# Substitutions in a minibinder directed at a GLPGLI family protein

The target was a GLPGLI family protein from Bacteroidota, or possibly one domain of it. The site spanned helices, strands and loops, and mixed hydrophobic side chains, many of them methionines, with polar and charged ones.

Target sequence: MRTQLTITLFFSLMVSVMLAQDFTGIATYKTQRKMELQLDSTMNDAMQEQIQAMLKKQFQQEYTLEFDKNQGVYKRVQKLDDKSTMSSGGMQIVIAGSGSNNVRYSNVEENRLAYKNEIFGKVFLIKDELEEQQWVMTKETKNIGEYLCFKATYEDTREVRSFSTGDEDEEGEETVTEEAFTVTAWYTPQIPVKLGPDDYHGLPGLILEVNDGTTTMLCSKVVLNPKDGVDLTEPKTGKVVTQEEFREIMDAKMEEMNEQYQSDGRRNGQRGFQIRIGG

Starting binder, 94 residues: GDDDEDKEELQKRFEESLLYVIDLIGMLVFVEEKRGNKPGIKLSDSEDGAEGFVDRALRRYFVVNPAPEEEQEKAKEEYVAAAKEFLALLKKLN

Co-folded model of the target and the binder:
């Protein structure tokens, strides 16, 4: 009886320690952005497929989420393969810019975001609450690797900007539309943290897959309790703004650009670009 | 034959010019990603619109990533030439 009681107490204590053990981990996500290229309907299917294949290749990205029970740091993995597209002639600005130094820190216990965004040659620190995502949970399941996952969805709206080279009655104009879309996520309770890639969070398990109709994010690797630990350093540098304040700064900068070009066109017909609305 | 060589050269030029167009699309995506948006891109076979498209992409990109005016003008010339070549080759190969 004492030996049985001692073994039972020891086993219960071991189980209690295991249940109280923090989950730390590193999840690697591969993302694919779909770009719709609306070309003349007279273009043959083989050419469309070639263009789409080249677009698909250029818009693949890799990210890591380093996390514990309550918080995560999400950032892009820099790839050497980006250099192969920079070897063509001309200025290869996008490839260098696609190596963004953005860092997203999320704390789901504190319901807060700290997002370092480097833009305009400056560093901004966006501090705000995490956006509430109205997940509808389902019982639909699938496996992602070794993890049993459940499906959840929510619906939202977004702005879609369409750029053209100028056909019909537009002079290569930008159009902005609002579209409804569905976010589909697959999460695993086997990793019981309310975190995921990008800004996705709030499900009772780590989100391993997201699809929003234009971007797919798929977890390709999870390392739990890595030997070298995780880096959960919250970004602290930069001009502190809310998400709304940052949007206002972006809008003001774009409007300033538009006003400068209109002014340059009035003062100096030989300079730069003219942006006219209606003529 | 000679036809195969001509087609191979045109295909190479098409792919090279397409990389510049993809780079312009990437500039628009980069700027919209920084804004939190998801852009749609529509291209046509009108060469007249190529300069406007390039101008919009580069202006937005250089607001977000400032560069000297000389570099901006050089980029404009190069990307306009490439965009026009892409659209011309698109018609020719179609």
């Amino acid at each position: 009886m004492r030996t049985q009681l001692t073994i039972t107490l020891f086993f219960s204590l071991m189980v209690s320690v295991m249940l109280a053990q923090d989950f730390t981990g590193i999840a690697t996500y591969k993302t694919q952005r779909k770009m719709e290229l609306q070309l003349d309907s007279t273009m043959n299917d083989a050419m469309q497929e070639q263009i789409q294949a080249m677009l698909k290749k250029q818009f693949q990205q890799e990210y890591t989420l380093e996390f514990d029970k309550n918080q995560g740091v999400y950032k892009r993995v820099q790839k050497l393969d980006d250099k192969s597209t920079m070897s063509s002639g001309g200025m290869q600005i996008v490839i260098a810019g696609s190596g963004s130094n953005n860092v997203r820190y999320s704390n789901v216990e504190e319901n807060r975001l700290a997002y370092k965004n480097e833009i305009f040659g400056k560093v901004f620190l966006i501090k705000d609450e995490l956006e509430e995502q109205q997940w509808v949970m389902t019982k639909e399941t699938k496996n992602i690797g070794e993890y049993l996952c459940f499906k959840a969805t929510y619906e939202d709206t977004r702005e879609v900007r369409s750029f053209s080279t100028g056909d019909e009655d537009e002079e290569g104009e930008e159009t902005v539309t609002e579209e409804a879309f569905t976010v589909t996520a697959w999460y695993t309770p086997q990793i019981p943290v309310k975190l995921g890639p990008d800004d996705y969070h709030g499900l009772p398990g780590l989100i391993l897959e997201v699809n929003d109709g234009t971007t797919t994010m798929l977890c390709s690797k999870v390392v739990l309790n890595p030997k070298d630990g995780v880096d959960l350093t919250e970004p602290k540098t930069g001009k502190v703004v809310t998400q709304e304040e940052f949007r206002e700064i972006m809008d003001a900068k774009m409007e300033e650009m538009n006003e400068q070009y209109q002014s340059d066109g009035r003062r100096n017909g030989q300079r730069g670009f003219q942006i006219r609305i209606g003529g | 034959g000679d036809d195969d060589e001509d087609k191979e050269e045109l295909q190479k030029r098409f792919e090279e010019s397409l990389l510049y167009v993809i780079d312009l699309i990437g500039m628009l995506v980069f700027v919209e990603e920084k804004r939190g948006n998801k852009p749609g891109i529509k291209l046509s076979d009108s060469e007249d619109g190529a300069e406007g498209f390039v101008d919009r992409a580069l202006r937005r990109y250089f607001v977000v990533n400032p560069a000297p005016e000389e570099e901006q003008e050089k980029a404009k010339e190069e990307y306009v030439a490439a965009a026009k070549e892409f659209l011309a080759l698109l018609k020719k190969l179609n």

Nothing was measured at the bench; all structures and effects on binding were computational predictions. Each variant was built on and compared with the template, meaning the best design up to that point.

## 1. K42W and V64I

Swapping in K42W and V64I was predicted to leave an equally good binder. On the binder's strand, Lys42 had only grazed the target, whereas Trp42 lay against target Glu36, Gln38 and Arg276 and paired with the Arg276 backbone. In binder helix 2, Ile64 kept valine's contacts and added packing against target Phe120. The extra contact brought no clear benefit, and the template was retained.

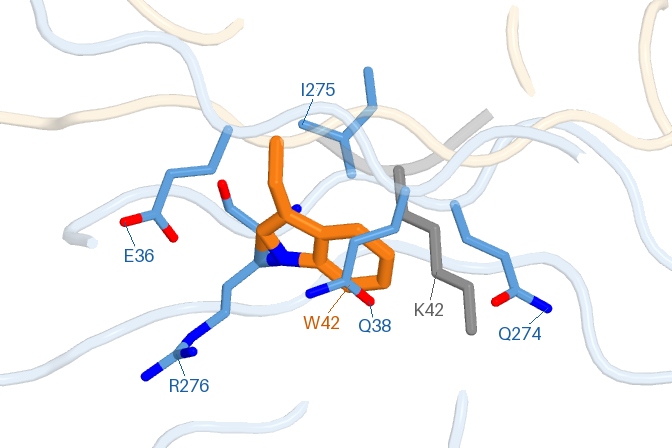
K42W near target Glu36, Gln38 and Arg276, with the old binder overlaid on the new pose (old side chain gray, new one orange, target residues blue). Here and below, any dashes link polar atoms that lie close in one sampled model; the text follows the consensus of the predictions, so the two can differ.

## 2. I25M

As a result of I25M, predicted affinity was gained. In binder helix 1, Ile25 had rested on target Phe59; Met25 instead reached target Met35, Leu37 and Leu55. The longer, unbranched side chain probably fitted better into this hydrophobic patch between a target strand and helix. Binder Val21 also came against target Leu37, although some hydrogen bonds were lost elsewhere. I25M was carried forward.

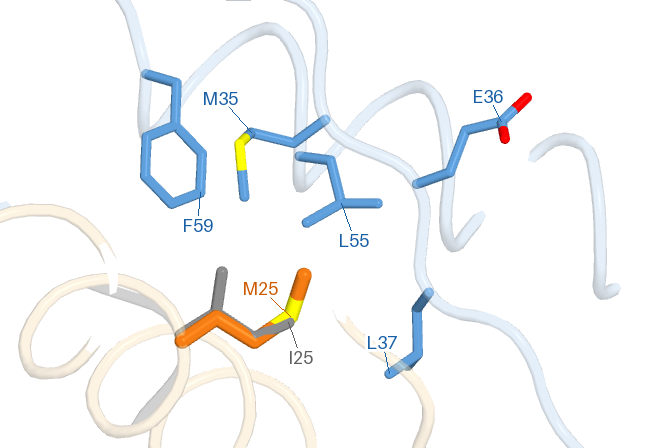
I25M among target Met35, Leu37, Leu55 and Phe59.

## 3. R60K and F86Y

Modelled engagement of the target by the R60K and F86Y variant waned. In binder helix 2, Lys60 kept arginine's contact with target Met257 and traded packing on target Phe163 for a salt bridge to Glu174. In binder helix 3, Phe86 had sat against target Leu37 and Leu39, which Tyr86 hardly reached, and the pose shifted. A hydroxyl may have been unwelcome beside these leucines, but neither substitution was tested alone. Both were discarded.

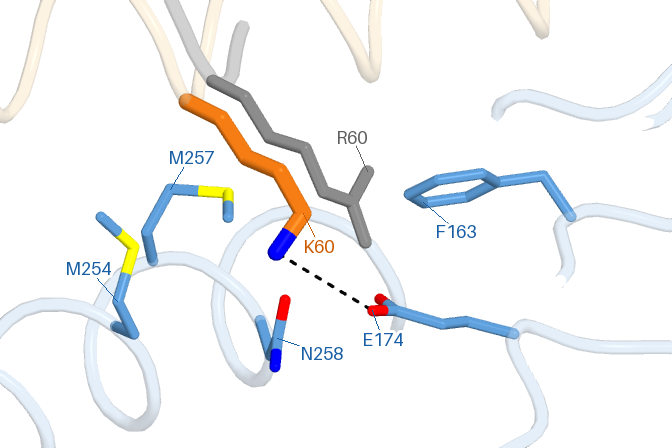
R60K near target Phe163, Glu174 and Met257.

## 4. F53N and Y61M

When the binder carried F53N and Y61M, its predicted affinity fell sharply. Binder Phe53 had contacted target Thr165, whereas Asn53 met target Phe273. Binder Tyr61 had leaned on target Met91 and Val94, which Met61 only brushed. The binder also moved on the target. Removing both rings from helix 2 plausibly undermined the packing that seated it, though their separate effects were unresolved. The template stood.

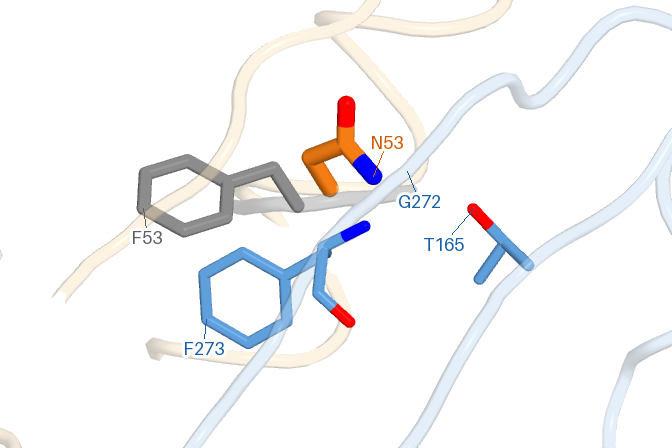
F53N near target Thr165, Gly272 and Phe273.

## 5. V63A

The V63A variant was computationally classified as affinity-neutral. Val63, in binder helix 2, had touched Lys253, Met254 and Met257 on a target helix, and the smaller alanine reached only Met257. New contacts elsewhere, including backbone pairing between binder Ile41 and target Glu36, may have compensated. Valine was kept.

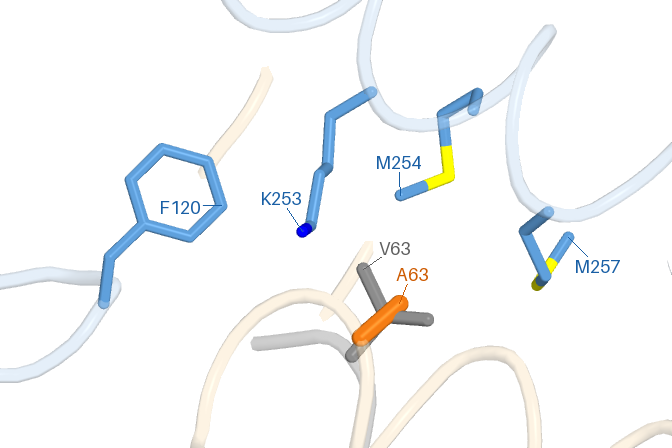
V63A near target Lys253, Met254 and Met257.

## 6. D45L and L90V

The complex bearing D45L and L90V was predicted to be tighter than that of the template. On the binder's strand, Asp45 had hydrogen-bonded to target Ser41 but lay close to the similarly charged target Asp40. Leu45 lacked that charge and paired with the backbone of target Gln38. In binder helix 3, Val90 kept leucine's contacts with target Leu39 and Met47 but lost Met43. Relief of charge repulsion was a plausible explanation, although the substitutions were not separated. Both joined I25M in the template.

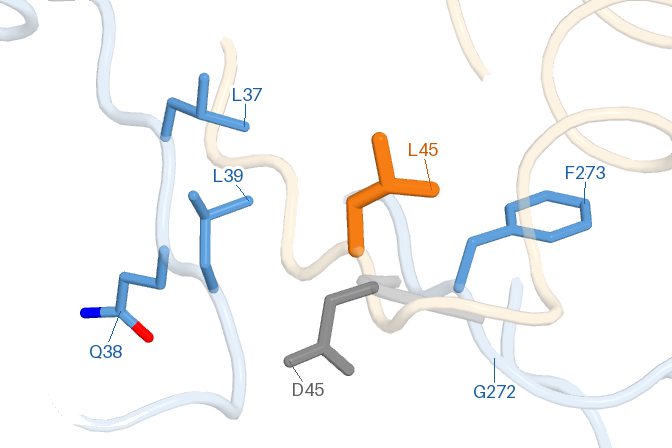
D45L near target Gln38, Leu39 and Phe273, with the old binder overlaid on the new pose.

## 7. K42F and L45T

Introducing K42F and L45T was predicted to leave a weaker binder. Binder Phe42 lay against target Glu36 and Arg276 but lacked lysine's backbone hydrogen bond to Arg276, while binder Thr45 preserved the pairing with target Gln38. Binder Ile41 also lost its backbone bond to target Lys34. Poorer strand pairing seemed a likelier cause than aromatic bulk as such, since Trp42 had been tolerated in variant 1, but either substitution could have been responsible. Neither was kept.

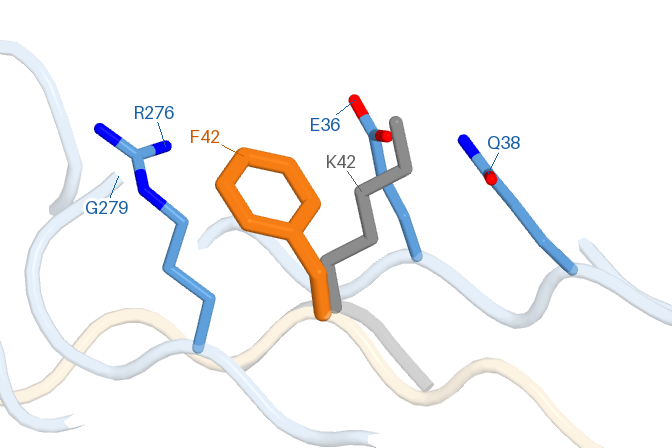
K42F near target Glu36, Gln38 and Arg276.

## 8. R59M and E78N

With R59M and E78N, predicted affinity was neither gained nor lost. In binder helix 2, Met59 gave up arginine's salt bridge to target Asp264, stayed against Tyr261 and added Met257. In binder helix 3, Asn78 lost glutamate's hydrogen bond to the backbone of target Gly89. These polar contacts apparently contributed little, or were offset by the new packing. The template was unchanged.

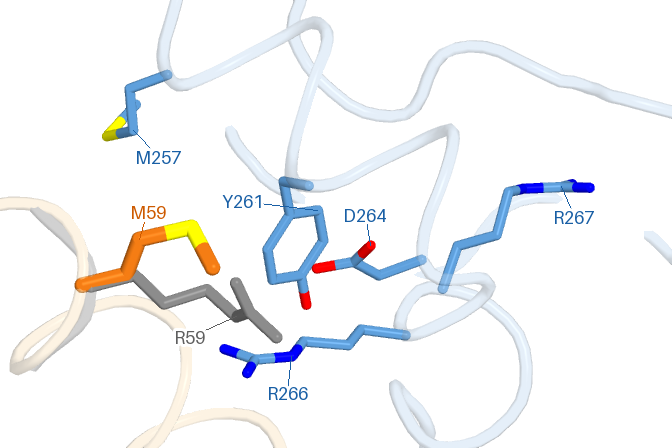
R59M near target Met257, Tyr261 and Asp264.

## 9. E33T and R59D

Computed engagement by the E33T and R59D variant persisted essentially unchanged. Binder Glu33 had formed a salt bridge with target Arg33 and a hydrogen bond with target Ser98, and the shorter threonine made neither. The charge reversal at binder position 59 replaced contacts with target Tyr261 and Asp264 by a salt bridge to target Arg266, suggesting that this region offered a partner for either charge. Neither substitution was adopted.

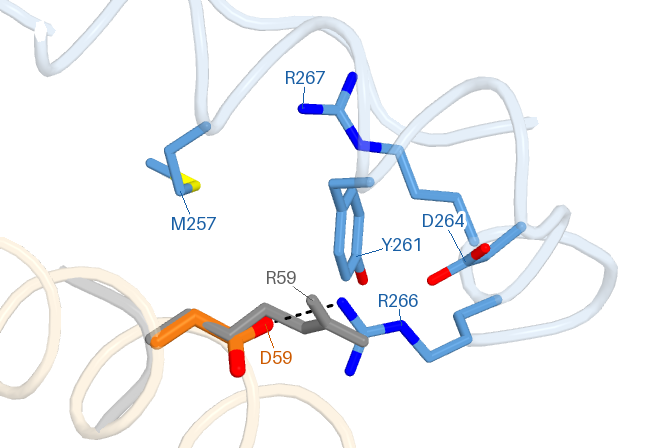
R59D near target Tyr261, Asp264 and Arg266.

## 10. D23W and S44T

When the binder carried D23W and S44T, its expected affinity held steady. In binder helix 1, Asp23 had contacted Ile93 and Val94 in a target loop and hydrogen-bonded to the Val94 backbone. Trp23 rested instead on target Met86 and Ile95, seemingly an even exchange. Binder Thr44 retained serine's pairing with target Gln274, a bond made by backbone atoms. The template was retained.

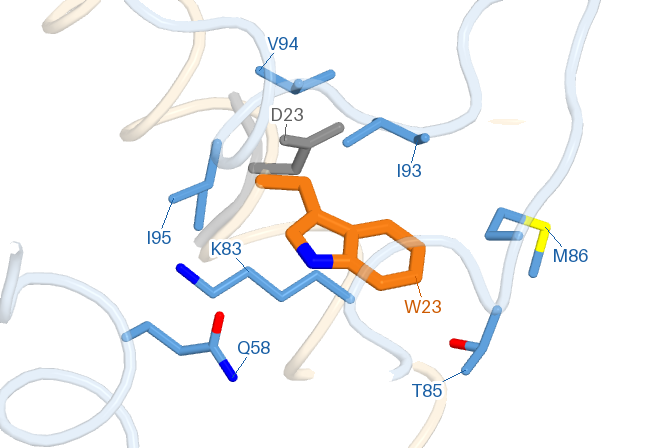
D23W near target Met86, Ile93, Val94 and Ile95.

## 11. E78A

The prediction placed E78A in the affinity-neutral class. Binder Glu78 had hydrogen-bonded to the backbone of target Gly89, whereas alanine made no lasting contact with the target. Consistent with variant 8, this single substitution suggested that the bond was dispensable. Glu78 remained in the template.

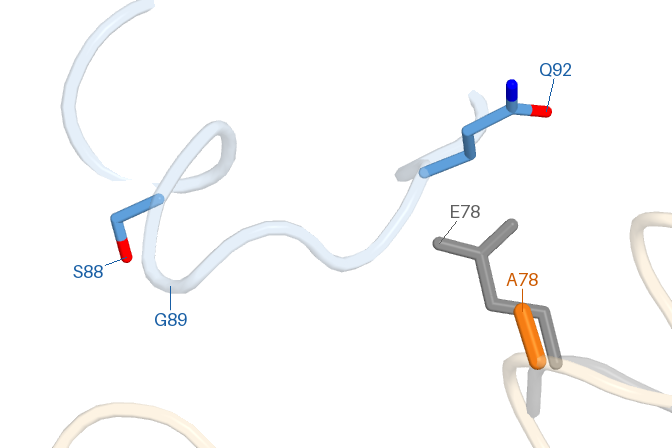
E78A near target Ser88, Gly89 and Gln92.

## 12. S44N and N94S

The modelled complex bearing S44N and N94S was likely no tighter or looser than that of the template. Binder Asn44, like serine and threonine, paired with the backbone of target Gln274. At the binder's C terminus, Ser94 kept a hydrogen bond to the backbone of target Thr42 but lost asparagine's contacts with target Met43 and Asn44, at no evident net cost. Neither substitution was carried forward.

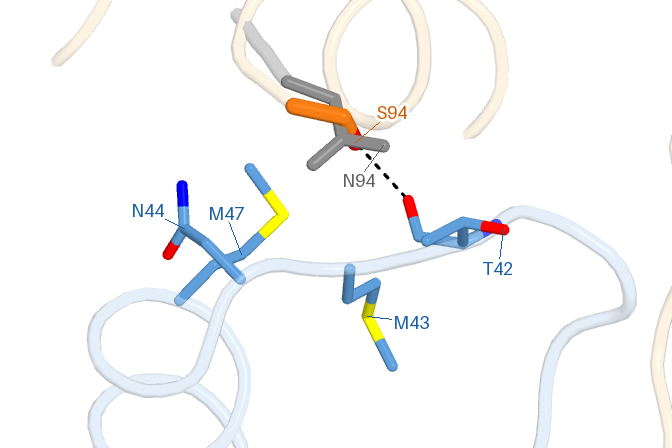
N94S near target Thr42, Met43 and Asn44.

## 13. I22L and K76R

Swapping in I22L and K76R was predicted to leave a far weaker binder. The variant could not be placed reliably on the target, so its contacts offered no explanation. In the template, binder Ile22 had nestled against target Met54, Leu55, Gln58 and Phe59, whereas binder Lys76 had no persistent contact. This pointed to a need for isoleucine's β-branched shape, although an effect of K76R could not be excluded. Both were discarded.

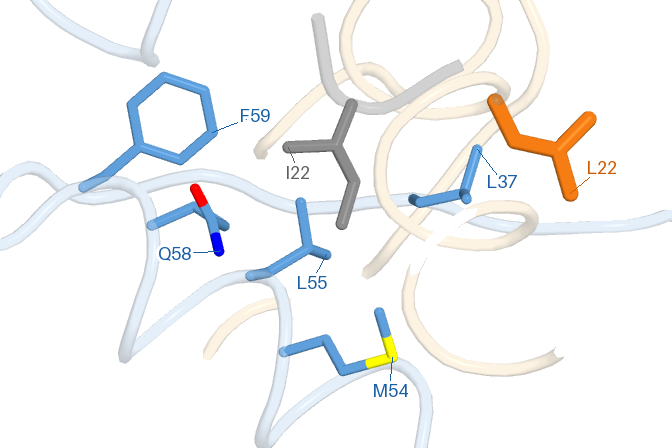
I22L near target Met54, Leu55, Gln58 and Phe59, with the variant overlaid on the template's pose.

## 14. F30E

As a result of F30E, computed affinity was neither gained nor lost. Phe30, in binder helix 1, had leaned on Ser98 in a target loop, and glutamate found no stable partner. A ring resting on a small polar residue had probably contributed little. The template was unchanged.

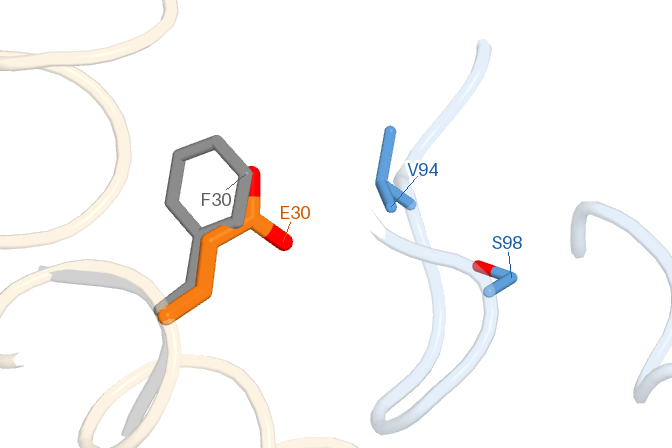
F30E near target Val94 and Ser98.

## 15. S46D and G52A

Predicted engagement by the S46D and G52A variant stayed about the same. Binder Asp46 kept serine's backbone pairing with target Gly272 but brought a negative charge close to target Asp40. Binder Ala52 settled against target Phe273, which glycine had scarcely reached. Repulsion and added packing may have cancelled, or both may have been minor. Neither substitution was adopted.

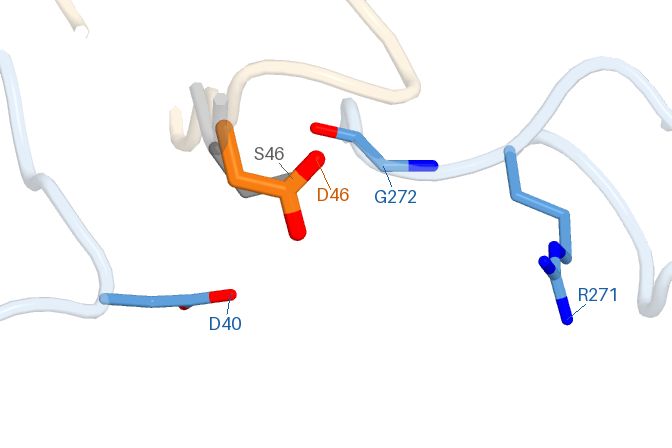
S46D near target Asp40, Arg271 and Gly272.

## The best design and what the target favored

The best design was variant 6, which carried I25M, D45L and L90V. It was predicted to bind far better than the starting design, and its interface was modelled with confidence.

Final binder sequence: GDDDEDKEELQKRFEESLLYVIDLMGMLVFVEEKRGNKPGIKLSLSEDGAEGFVDRALRRYFVVNPAPEEEQEKAKEEYVAAAKEFLALVKKLN

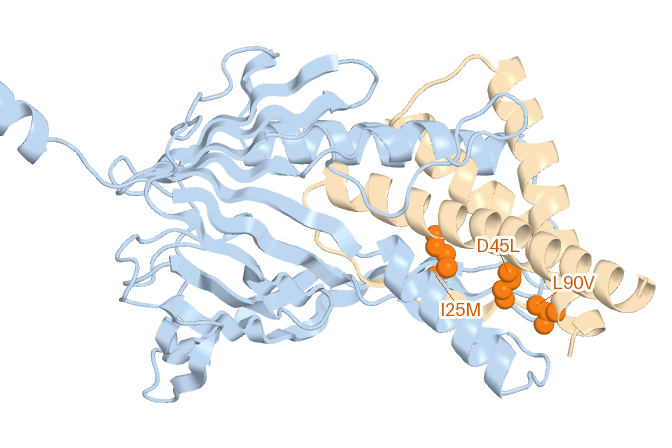
The whole final complex, with the target pale blue, the binder pale orange and the side chains that differ from the start as orange spheres.

The predictions favored a hydrophobic face on binder helix 1, where Phe14, Leu18, Ile22 and Met25 covered target Met47, Ile51, Met54, Leu55, Phe59 and Met35. Flexible methionine at position 25 gave the only gain traced to a single substitution. They also favored a binder strand, residues 40 to 45, paired through its backbone with target segments Lys34 to Gln38 and Gln274 to Gly278. The best combination placed uncharged leucine at binder position 45 and valine at 90.

Binder positions 30, 63 and 78 tolerated individual substitutions with little predicted effect, as did 23, 33, 44, 46, 52, 59, 64 and 94 within paired changes. Added bulk or a different salt bridge did not ensure a gain. On evidence from paired substitutions only, the predictions favored keeping β-branched Ile22 and aromatic Phe53, Tyr61 and Phe86 in the binder, and avoiding an acidic residue at position 45, added polarity against target Leu37 and Leu39, and changes that loosened the strand pairing.